The binder covers a patch of an HxlR family transcriptional regulator from Bacteroidota that runs from a helical face, rich in positive charge, across neighbouring strands to a loop with exposed nonpolar side chains. The binder is a helical miniprotein of 88 residues.

Target sequence: MTELKKEETISCNAKHTPDECNRGIMALEDTLYVIGGKWKLKIINALRTGGSSRFNQLQQTVTGISARILSKELKELELNGFVKRKVYTDTPVVVIYEITPYSDTLETLLNEMIKWGTTHKDKIRKEYKKEL

Starting binder: SSPREVREILASFSDDDSALADMLEALLYEYERARASGDDESRRRAARAALDLLAYWLAEDEQADDPLSDSDREAIERAARVFRELEQ

Predicted structure:
Amino acid sequence: MTELKKEETISCNAKHTPDECNRGIMALEDTLYVIGGKWKLKIINALRTGGSSRFNQLQQTVTGISARILSKELKELELNGFVKRKVYTDTPVVVIYEITPYSDTLETLLNEMIKWGTTHKDKIRKEYKKEL
Amino acid sequence: SSPREVREILASFSDDDSALADMLEALLYEYERARASGDDESRRRAARAALDLLAYWLAEDEQADDPLSDSDREAIERAARVFRELEQ
Repeated sequence: MTELKKEETISCNAKHTPDECNRGIMALEDTLYVIGGKWKLKIINALRTGGSSRFNQLQQTVTGISARILSKELKELELNGFVKRKVYTDTPVVVIYEITPYSDTLETLLNEMIKWGTTHKDKIRKEYKKEL
Repeated sequence: SSPREVREILASFSDDDSALADMLEALLYEYERARASGDDESRRRAARAALDLLAYWLAEDEQADDPLSDSDREAIERAARVFRELEQ
């Protein structure tokens, strides 16, 4: 039977039992299943910062996403409770995508990912700059 | 009538194209509401909007890395033929 080759770094330190570490790994996997990938957090962030959007507006905001990928990602986000589709029956009928209040649970995570990404980019930029 | 045919086509779309199906369903609702109230301008406008959406989806496919399946492309073409009739 294949075991983990080494201890994962998530939520695991000297105070944690093996069971606690395994639960941390499983929780991370659940997180990545729900909000992982190239597009989901970008879509969530676009809706949080820009407000409700029609499909083509959202596609323009999330630079580089194709219509079919956006369609798939929105369906998955809807099924997991982060996005809702609303139909406004004025003239013309408009389909609007909105963030749900459940997305507020991601705010701290998003901020920390942004902070980490900024720090990492600065590190790489300094190392590359040394070579010039 | 042709609205029933559209609903059958919408049910055939894969999950990858569910946003298209959702938007077309909303436009079909608008079409039916306008038809029931005798508002021919709104009825034709809903059908035209559906045709514009279908054309947009096909044009995106030609430029996309992830092309439409043959079945979804056929469904789009069938839907376009029905909406052209509904626009009359």

At the start, the binder's second helix lies across the target from S71 and F55, past R85, to P92 and V93. Its third helix meets the target's F55, Q59, A67 and S71, and two acidic binder loops flank the target's R68. All structures and binding effects described here are computed predictions, not laboratory measurements. Each step makes one mutation in the running best, and only an improvement is carried forward.

The first step is D22V. Binder D22, in the second helix, rests against target R85 and makes a backbone hydrogen bond to it, but also lies near the like-charged target E78. The modelled interface deteriorates sharply, and the variant cannot be placed with confidence. An acid beside R85 is probably worth more than any relief from repulsion.

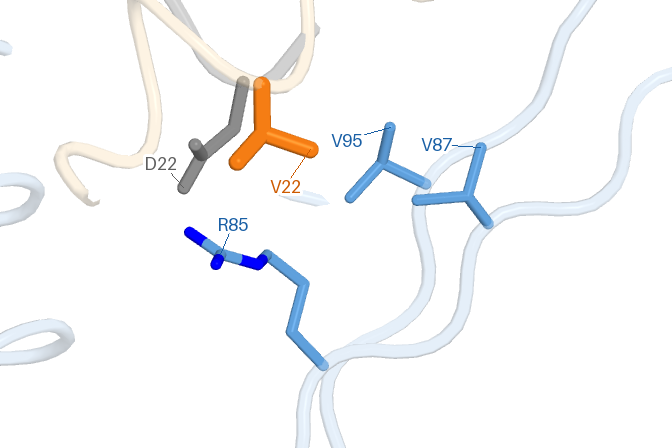
D22V beside target R85, V87 and V95, with the old side chain in gray, the new one in orange and target residues in blue. Throughout, dashed lines are the polar contacts of just the one model drawn; only those that persist from model to model count as bonds in the text.

A19H changes an alanine early in the same helix that sits against target F55 and S71, its backbone hydrogen-bonded to S71. The result is a large deterioration of the modelled interface. No reliable binding arrangement emerges, perhaps because a histidine ring needs more room than this close approach allows.

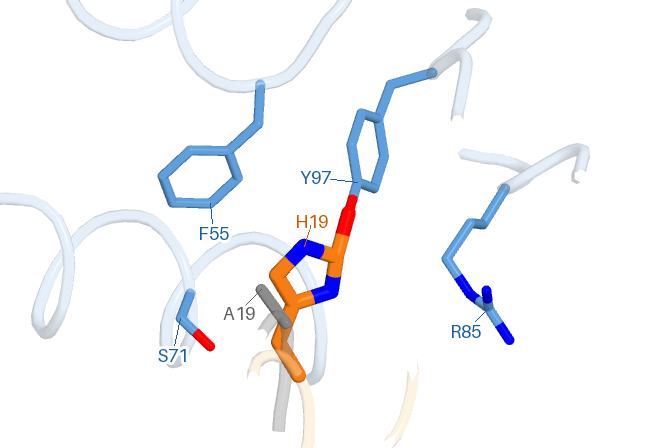
A19H with target F55, S71, R85 and Y97.

Next comes D15F, at a binder loop residue that only grazes target S71 and K72. The modelled interface deteriorates. The binder's placement becomes uncertain, and such light original contacts do not explain why, though aspartate may suit the loop better than a large hydrophobic ring.

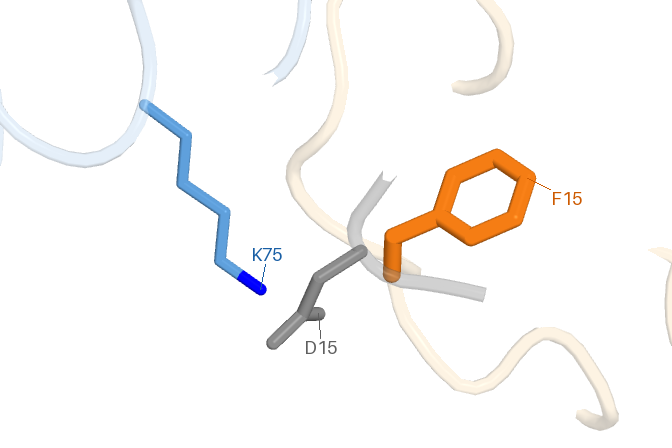
D15F near target K75.

M23L replaces a second-helix methionine that lies against target F55 and V95. With leucine, the modelled interface deteriorates greatly, leaving no dependable docked structure. Both residues are hydrophobic, so shape is the likely issue: an unbranched, flexible chain may settle against F55 where a branched one cannot.

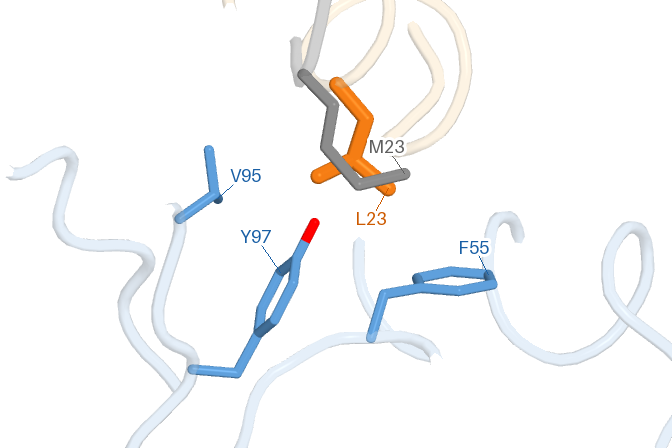
M23L with target F55, V95 and Y97.

A19S returns to the binder alanine beside target F55 and S71, adding a hydroxyl. The modelled interface deteriorates steeply, and the binder again has no trustworthy placement. Taken with the histidine result, this suggests a site that needs something both small and nonpolar.

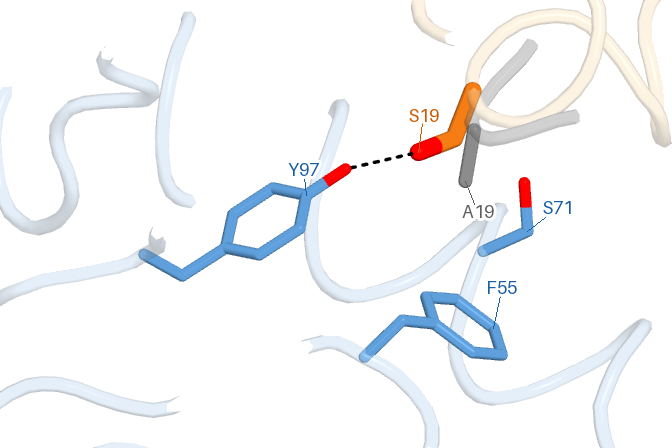
A19S with target F55, S71 and Y97.

Farther along the second helix, E30D shortens a glutamate that touches target P92 and V93 and hydrogen-bonds to the V93 backbone. The modelled interface improves, and this variant becomes the running best. Aspartate keeps the same contacts. Elsewhere, binder D15 now meets target K75 and binder R33 hydrogen-bonds to target T91, while binder M23 loses touch with target V95. The shorter link may let the helix sit more favorably against the target loop.

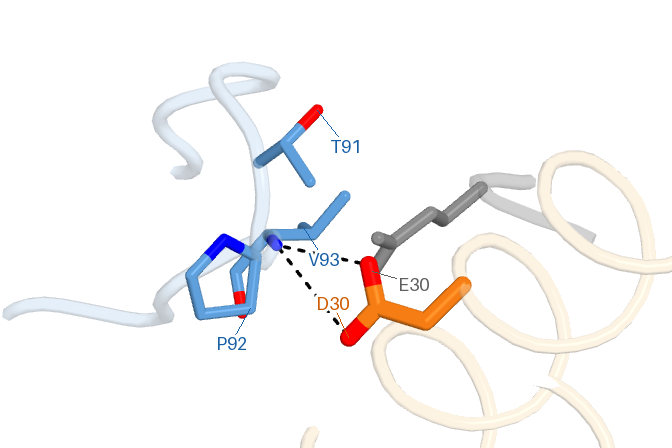
E30D beside target T91, P92 and V93.

With D30 in place, M23W enlarges the binder methionine, which now leans on target F55 alone. A severe deterioration of the modelled interface follows, without a confident fit to inspect. Since leucine also fares poorly, methionine's slender shape seems to matter more than hydrophobic bulk.

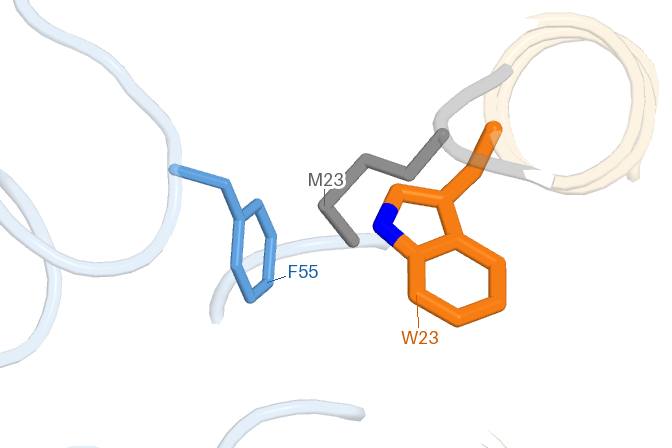
M23W near target F55, with the variant superimposed on the earlier design's pose.

D16N removes the charge from a binder loop residue that forms a salt bridge with target R68, touches K72 and makes a backbone hydrogen bond to S71. The modelled interface is essentially unchanged, so D16 stays. Asparagine loses the salt bridge but keeps the other contacts. That bridge appears dispensable, possibly because other binder acids lie near R68.

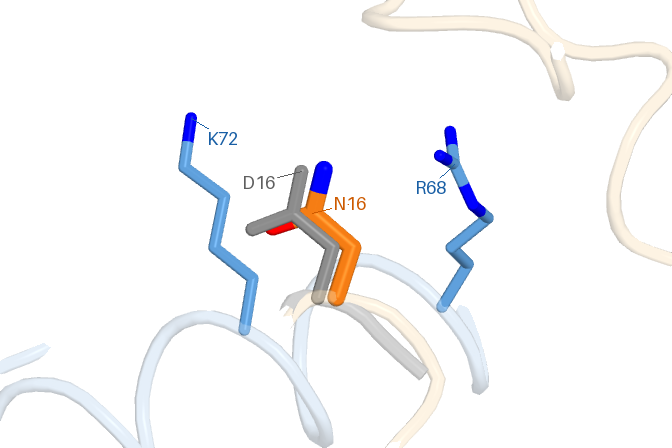
D16N with target R68 and K72.

Y29W alters a second-helix tyrosine that, in the running best, rests on target V93. The modelled interface holds about level, and the mutation is not kept. Tryptophan also rests on V93, and binder E60 gains a hydrogen bond to target Q59. The larger ring apparently has little more to offer a small valine.

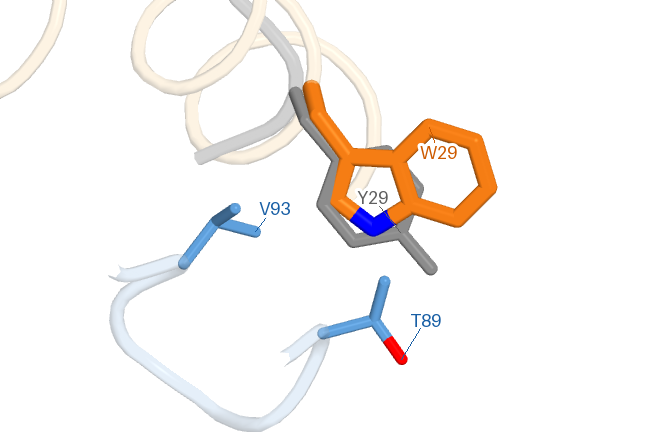
Y29W with target T89 and V93.

D22W puts an aromatic residue in place of the binder aspartate, which now both touches target R85 and forms a salt bridge with it. The modelled interface deteriorates heavily, and no convincing complex is predicted. As with valine, losing the charge pair is a plausible cause.

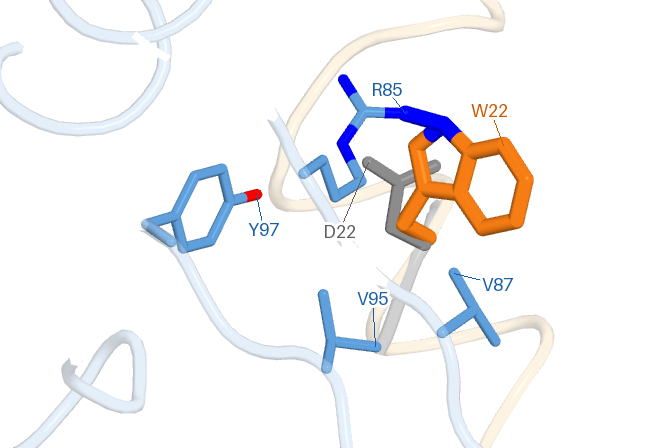
D22W among target R85, V87, V95 and Y97.

Binder R33, late in the second helix, hydrogen-bonds to target T91 and to the backbone of T89 and D90. On mutation to glutamine, R33Q, the modelled interface deteriorates. Glutamine makes no persistent contact with the target, probably lacking the reach and the spread of hydrogen-bond donors that let arginine engage this loop.

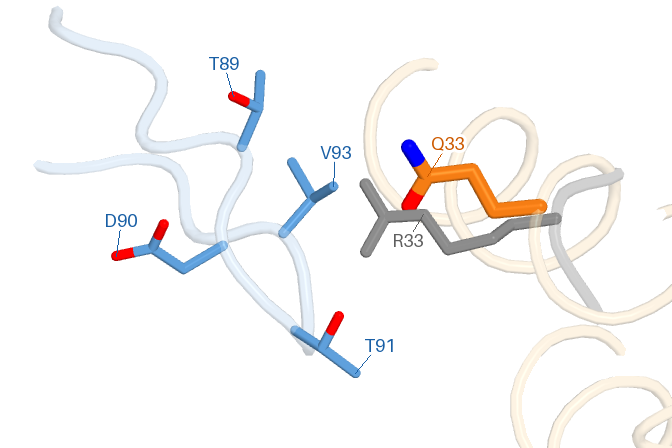
R33Q with target T89, D90, T91 and V93.

Y29I trades the binder tyrosine lying on target V93 for a branched aliphatic residue. This improves the modelled interface, and I29 joins D30 in the running best. The partner is still V93, so no new contact accounts for the gain. A compact side chain may simply fit against valine better than either aromatic ring does.

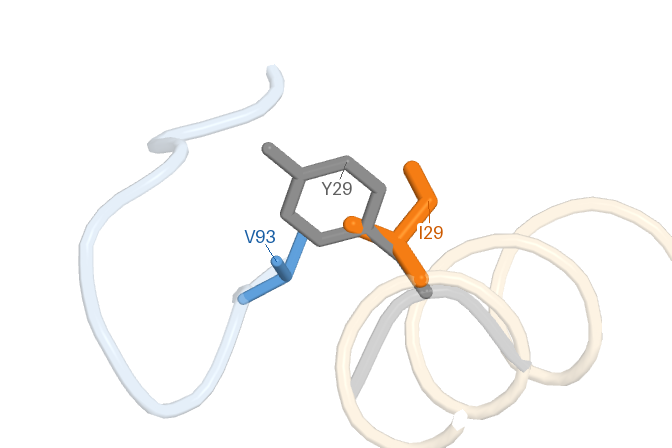
Y29I beside target V93.

D30E restores the original glutamate, now next to I29, where the binder's aspartate touches target P92 and V93 and bonds to the V93 backbone. The modelled interface deteriorates. Glutamate makes the same contacts, which supports the inference that their geometry, set by side-chain length, is what counts.

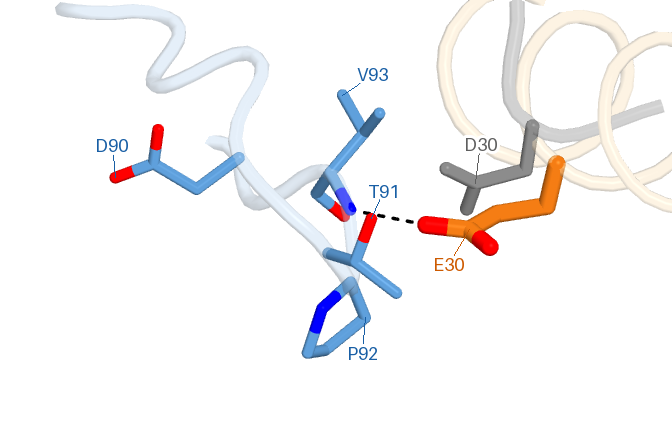
D30E with target D90, T91, P92 and V93.

A36S changes a second-helix alanine that has no lasting contact with the target. There is no appreciable change in the modelled interface, and alanine is retained. Serine finds no partner either, as expected for a position beyond the binding surface.

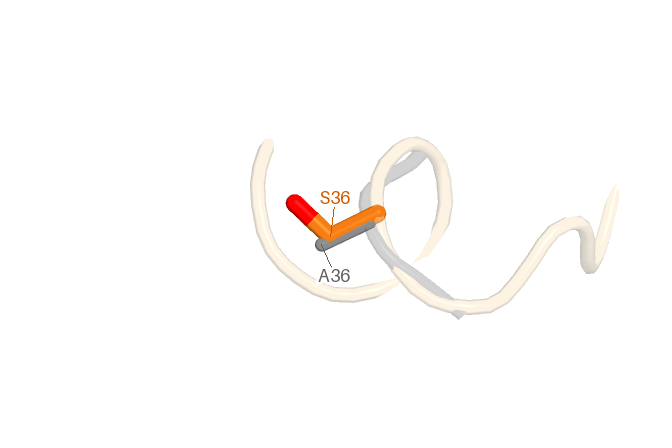
A36S, with no target residue near enough to be drawn.

D22W is now tried in the design carrying I29, where binder D22 touches target V95 and R85 and is salt-bridged to the arginine. Once more the modelled interface deteriorates by a wide margin. This time tryptophan is seen lying on R85, and binder D17 gains packing against target R68. Contact with R85 alone does not seem to replace charge pairing.

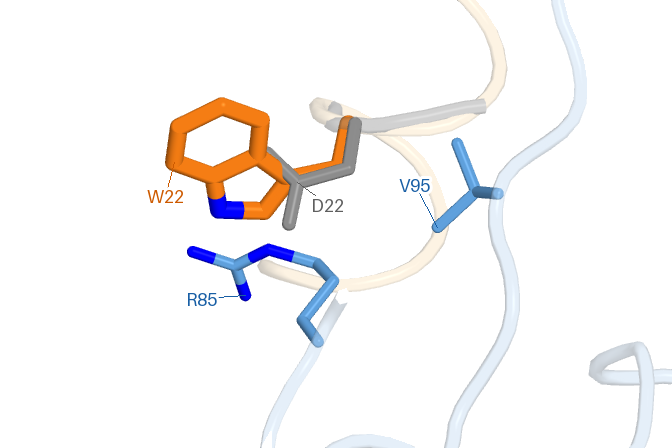
D22W with target R85 and V95.

L68M concerns a leucine in the loop after the binder's third helix, which lies against target R68. Here the modelled interface improves, and M68 enters the running best. Methionine keeps that packing, binder D72 gains a salt bridge to target R68, and binder E60 gains a hydrogen bond to target Q59. Binder D66 gives up its backbone hydrogen bond to target R68 and its salt bridge to target K72. The more flexible side chain may allow a better arrangement around the arginine.

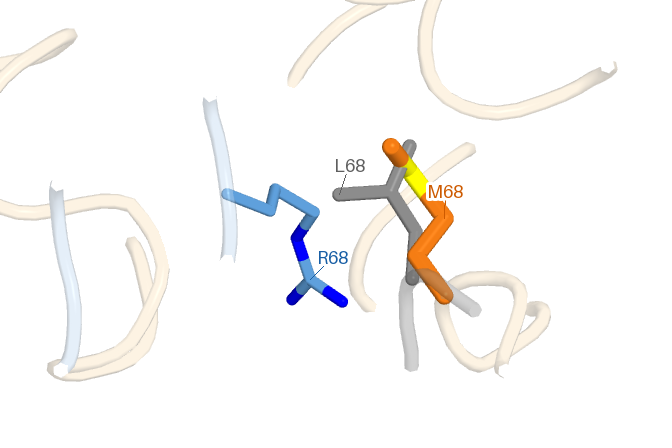
Binder mutation L68M beside target R68.

L20F enlarges a second-helix leucine that only brushes target S71. The modelled interface deteriorates markedly. Phenylalanine hardly reaches S71 either, but the bridge from binder D72 to target R68 disappears, while binder Y56 meets target A67 and binder D66 regains its backbone bond to R68. The harm is probably indirect, perhaps through altered packing within the binder.

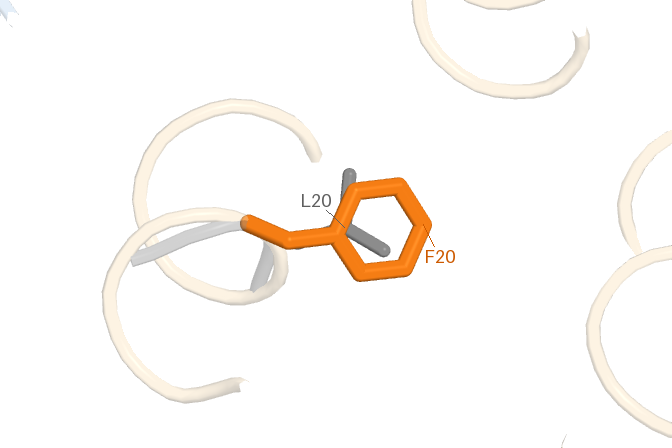
L20F, with no target residue within drawing distance.

D30Q places a longer, neutral amide where the binder's aspartate meets target P92 and V93 and bonds to the V93 backbone. The deterioration of the modelled interface is large. All those contacts persist, so they do not explain it. Comparison with glutamate suggests that extra length and lost charge may each carry a cost.

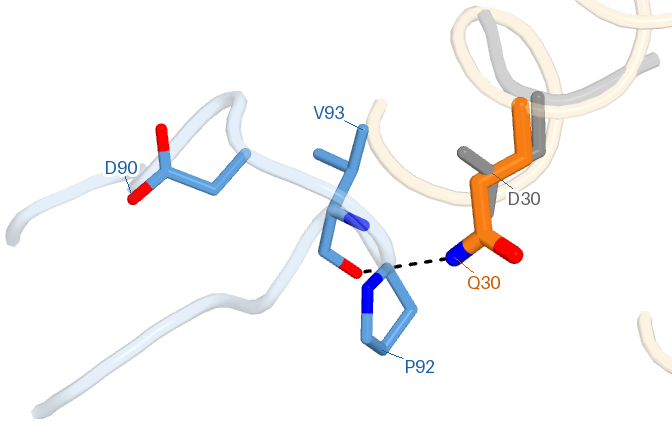
D30Q with target D90, P92 and V93.

D17L replaces a binder loop aspartate that lies against target R68 and forms a salt bridge with it. The modelled interface stays much the same, and the running best keeps D17. Leucine merely skims target S71. Binder D72 also loses its bridge to R68, but binder D66 gains a salt bridge and a backbone hydrogen bond there, suggesting that these acids can cover for one another.

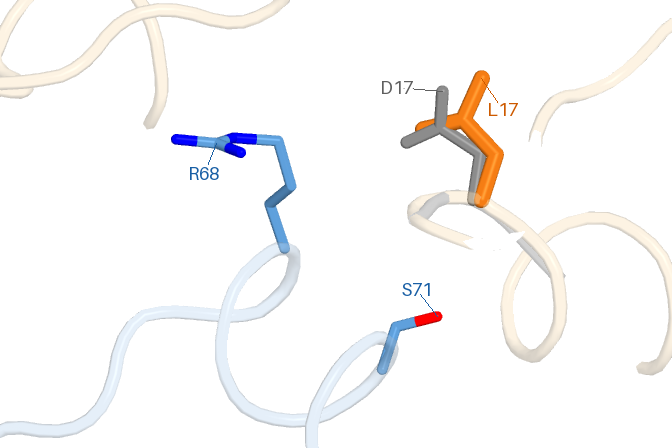
D17L with target R68 and S71.

The best design overall carries E30D, Y29I and L68M. Its modelled interface is greatly improved over the start and is predicted with confidence.

Final binder: SSPREVREILASFSDDDSALADMLEALLIDYERARASGDDESRRRAARAALDLLAYWLAEDEQADDPMSDSDREAIERAARVFRELEQ

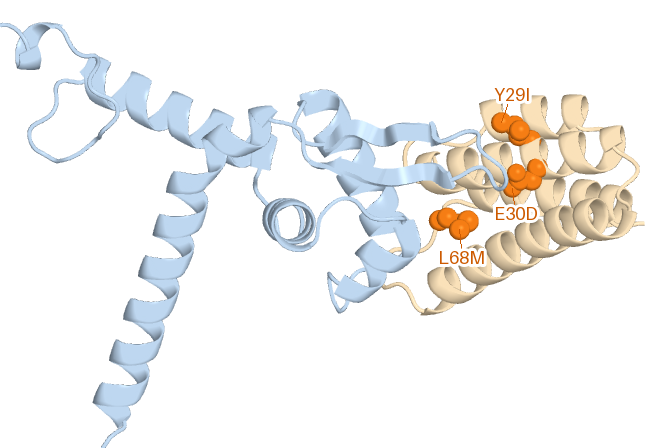
The whole final complex, with the target in pale blue, the binder in pale orange and the side chains changed from the start, I29, D30 and M68, as orange spheres.

Against this target, the predictions favor a helix whose side chains closely match the surface in size and shape. Near target F55 and S71, they prefer a small nonpolar alanine at binder position 19 and a flexible methionine at 23, with aspartate at 22 to pair with target R85. Along the target loop from T89 to V93, they favor a compact isoleucine at binder position 29, a short acid at 30 and an arginine at 33 that reaches the backbone. Binder Y56, W57 and E60 complete the modelled interface around target F55, Q59 and A67, although no step tests them.

Around target R68, the predictions favor methionine at binder position 68 amid several acids, of which D16 or D17 can individually lose its charge with little effect. They disfavor bulky rings at binder positions 15, 19, 20, 22 and 23, and replacing the acid at 22 or 30. Even conservative changes are predicted to be costly where the fit is close: serine at 19, leucine at 23 and glutamate at 30 are all best avoided.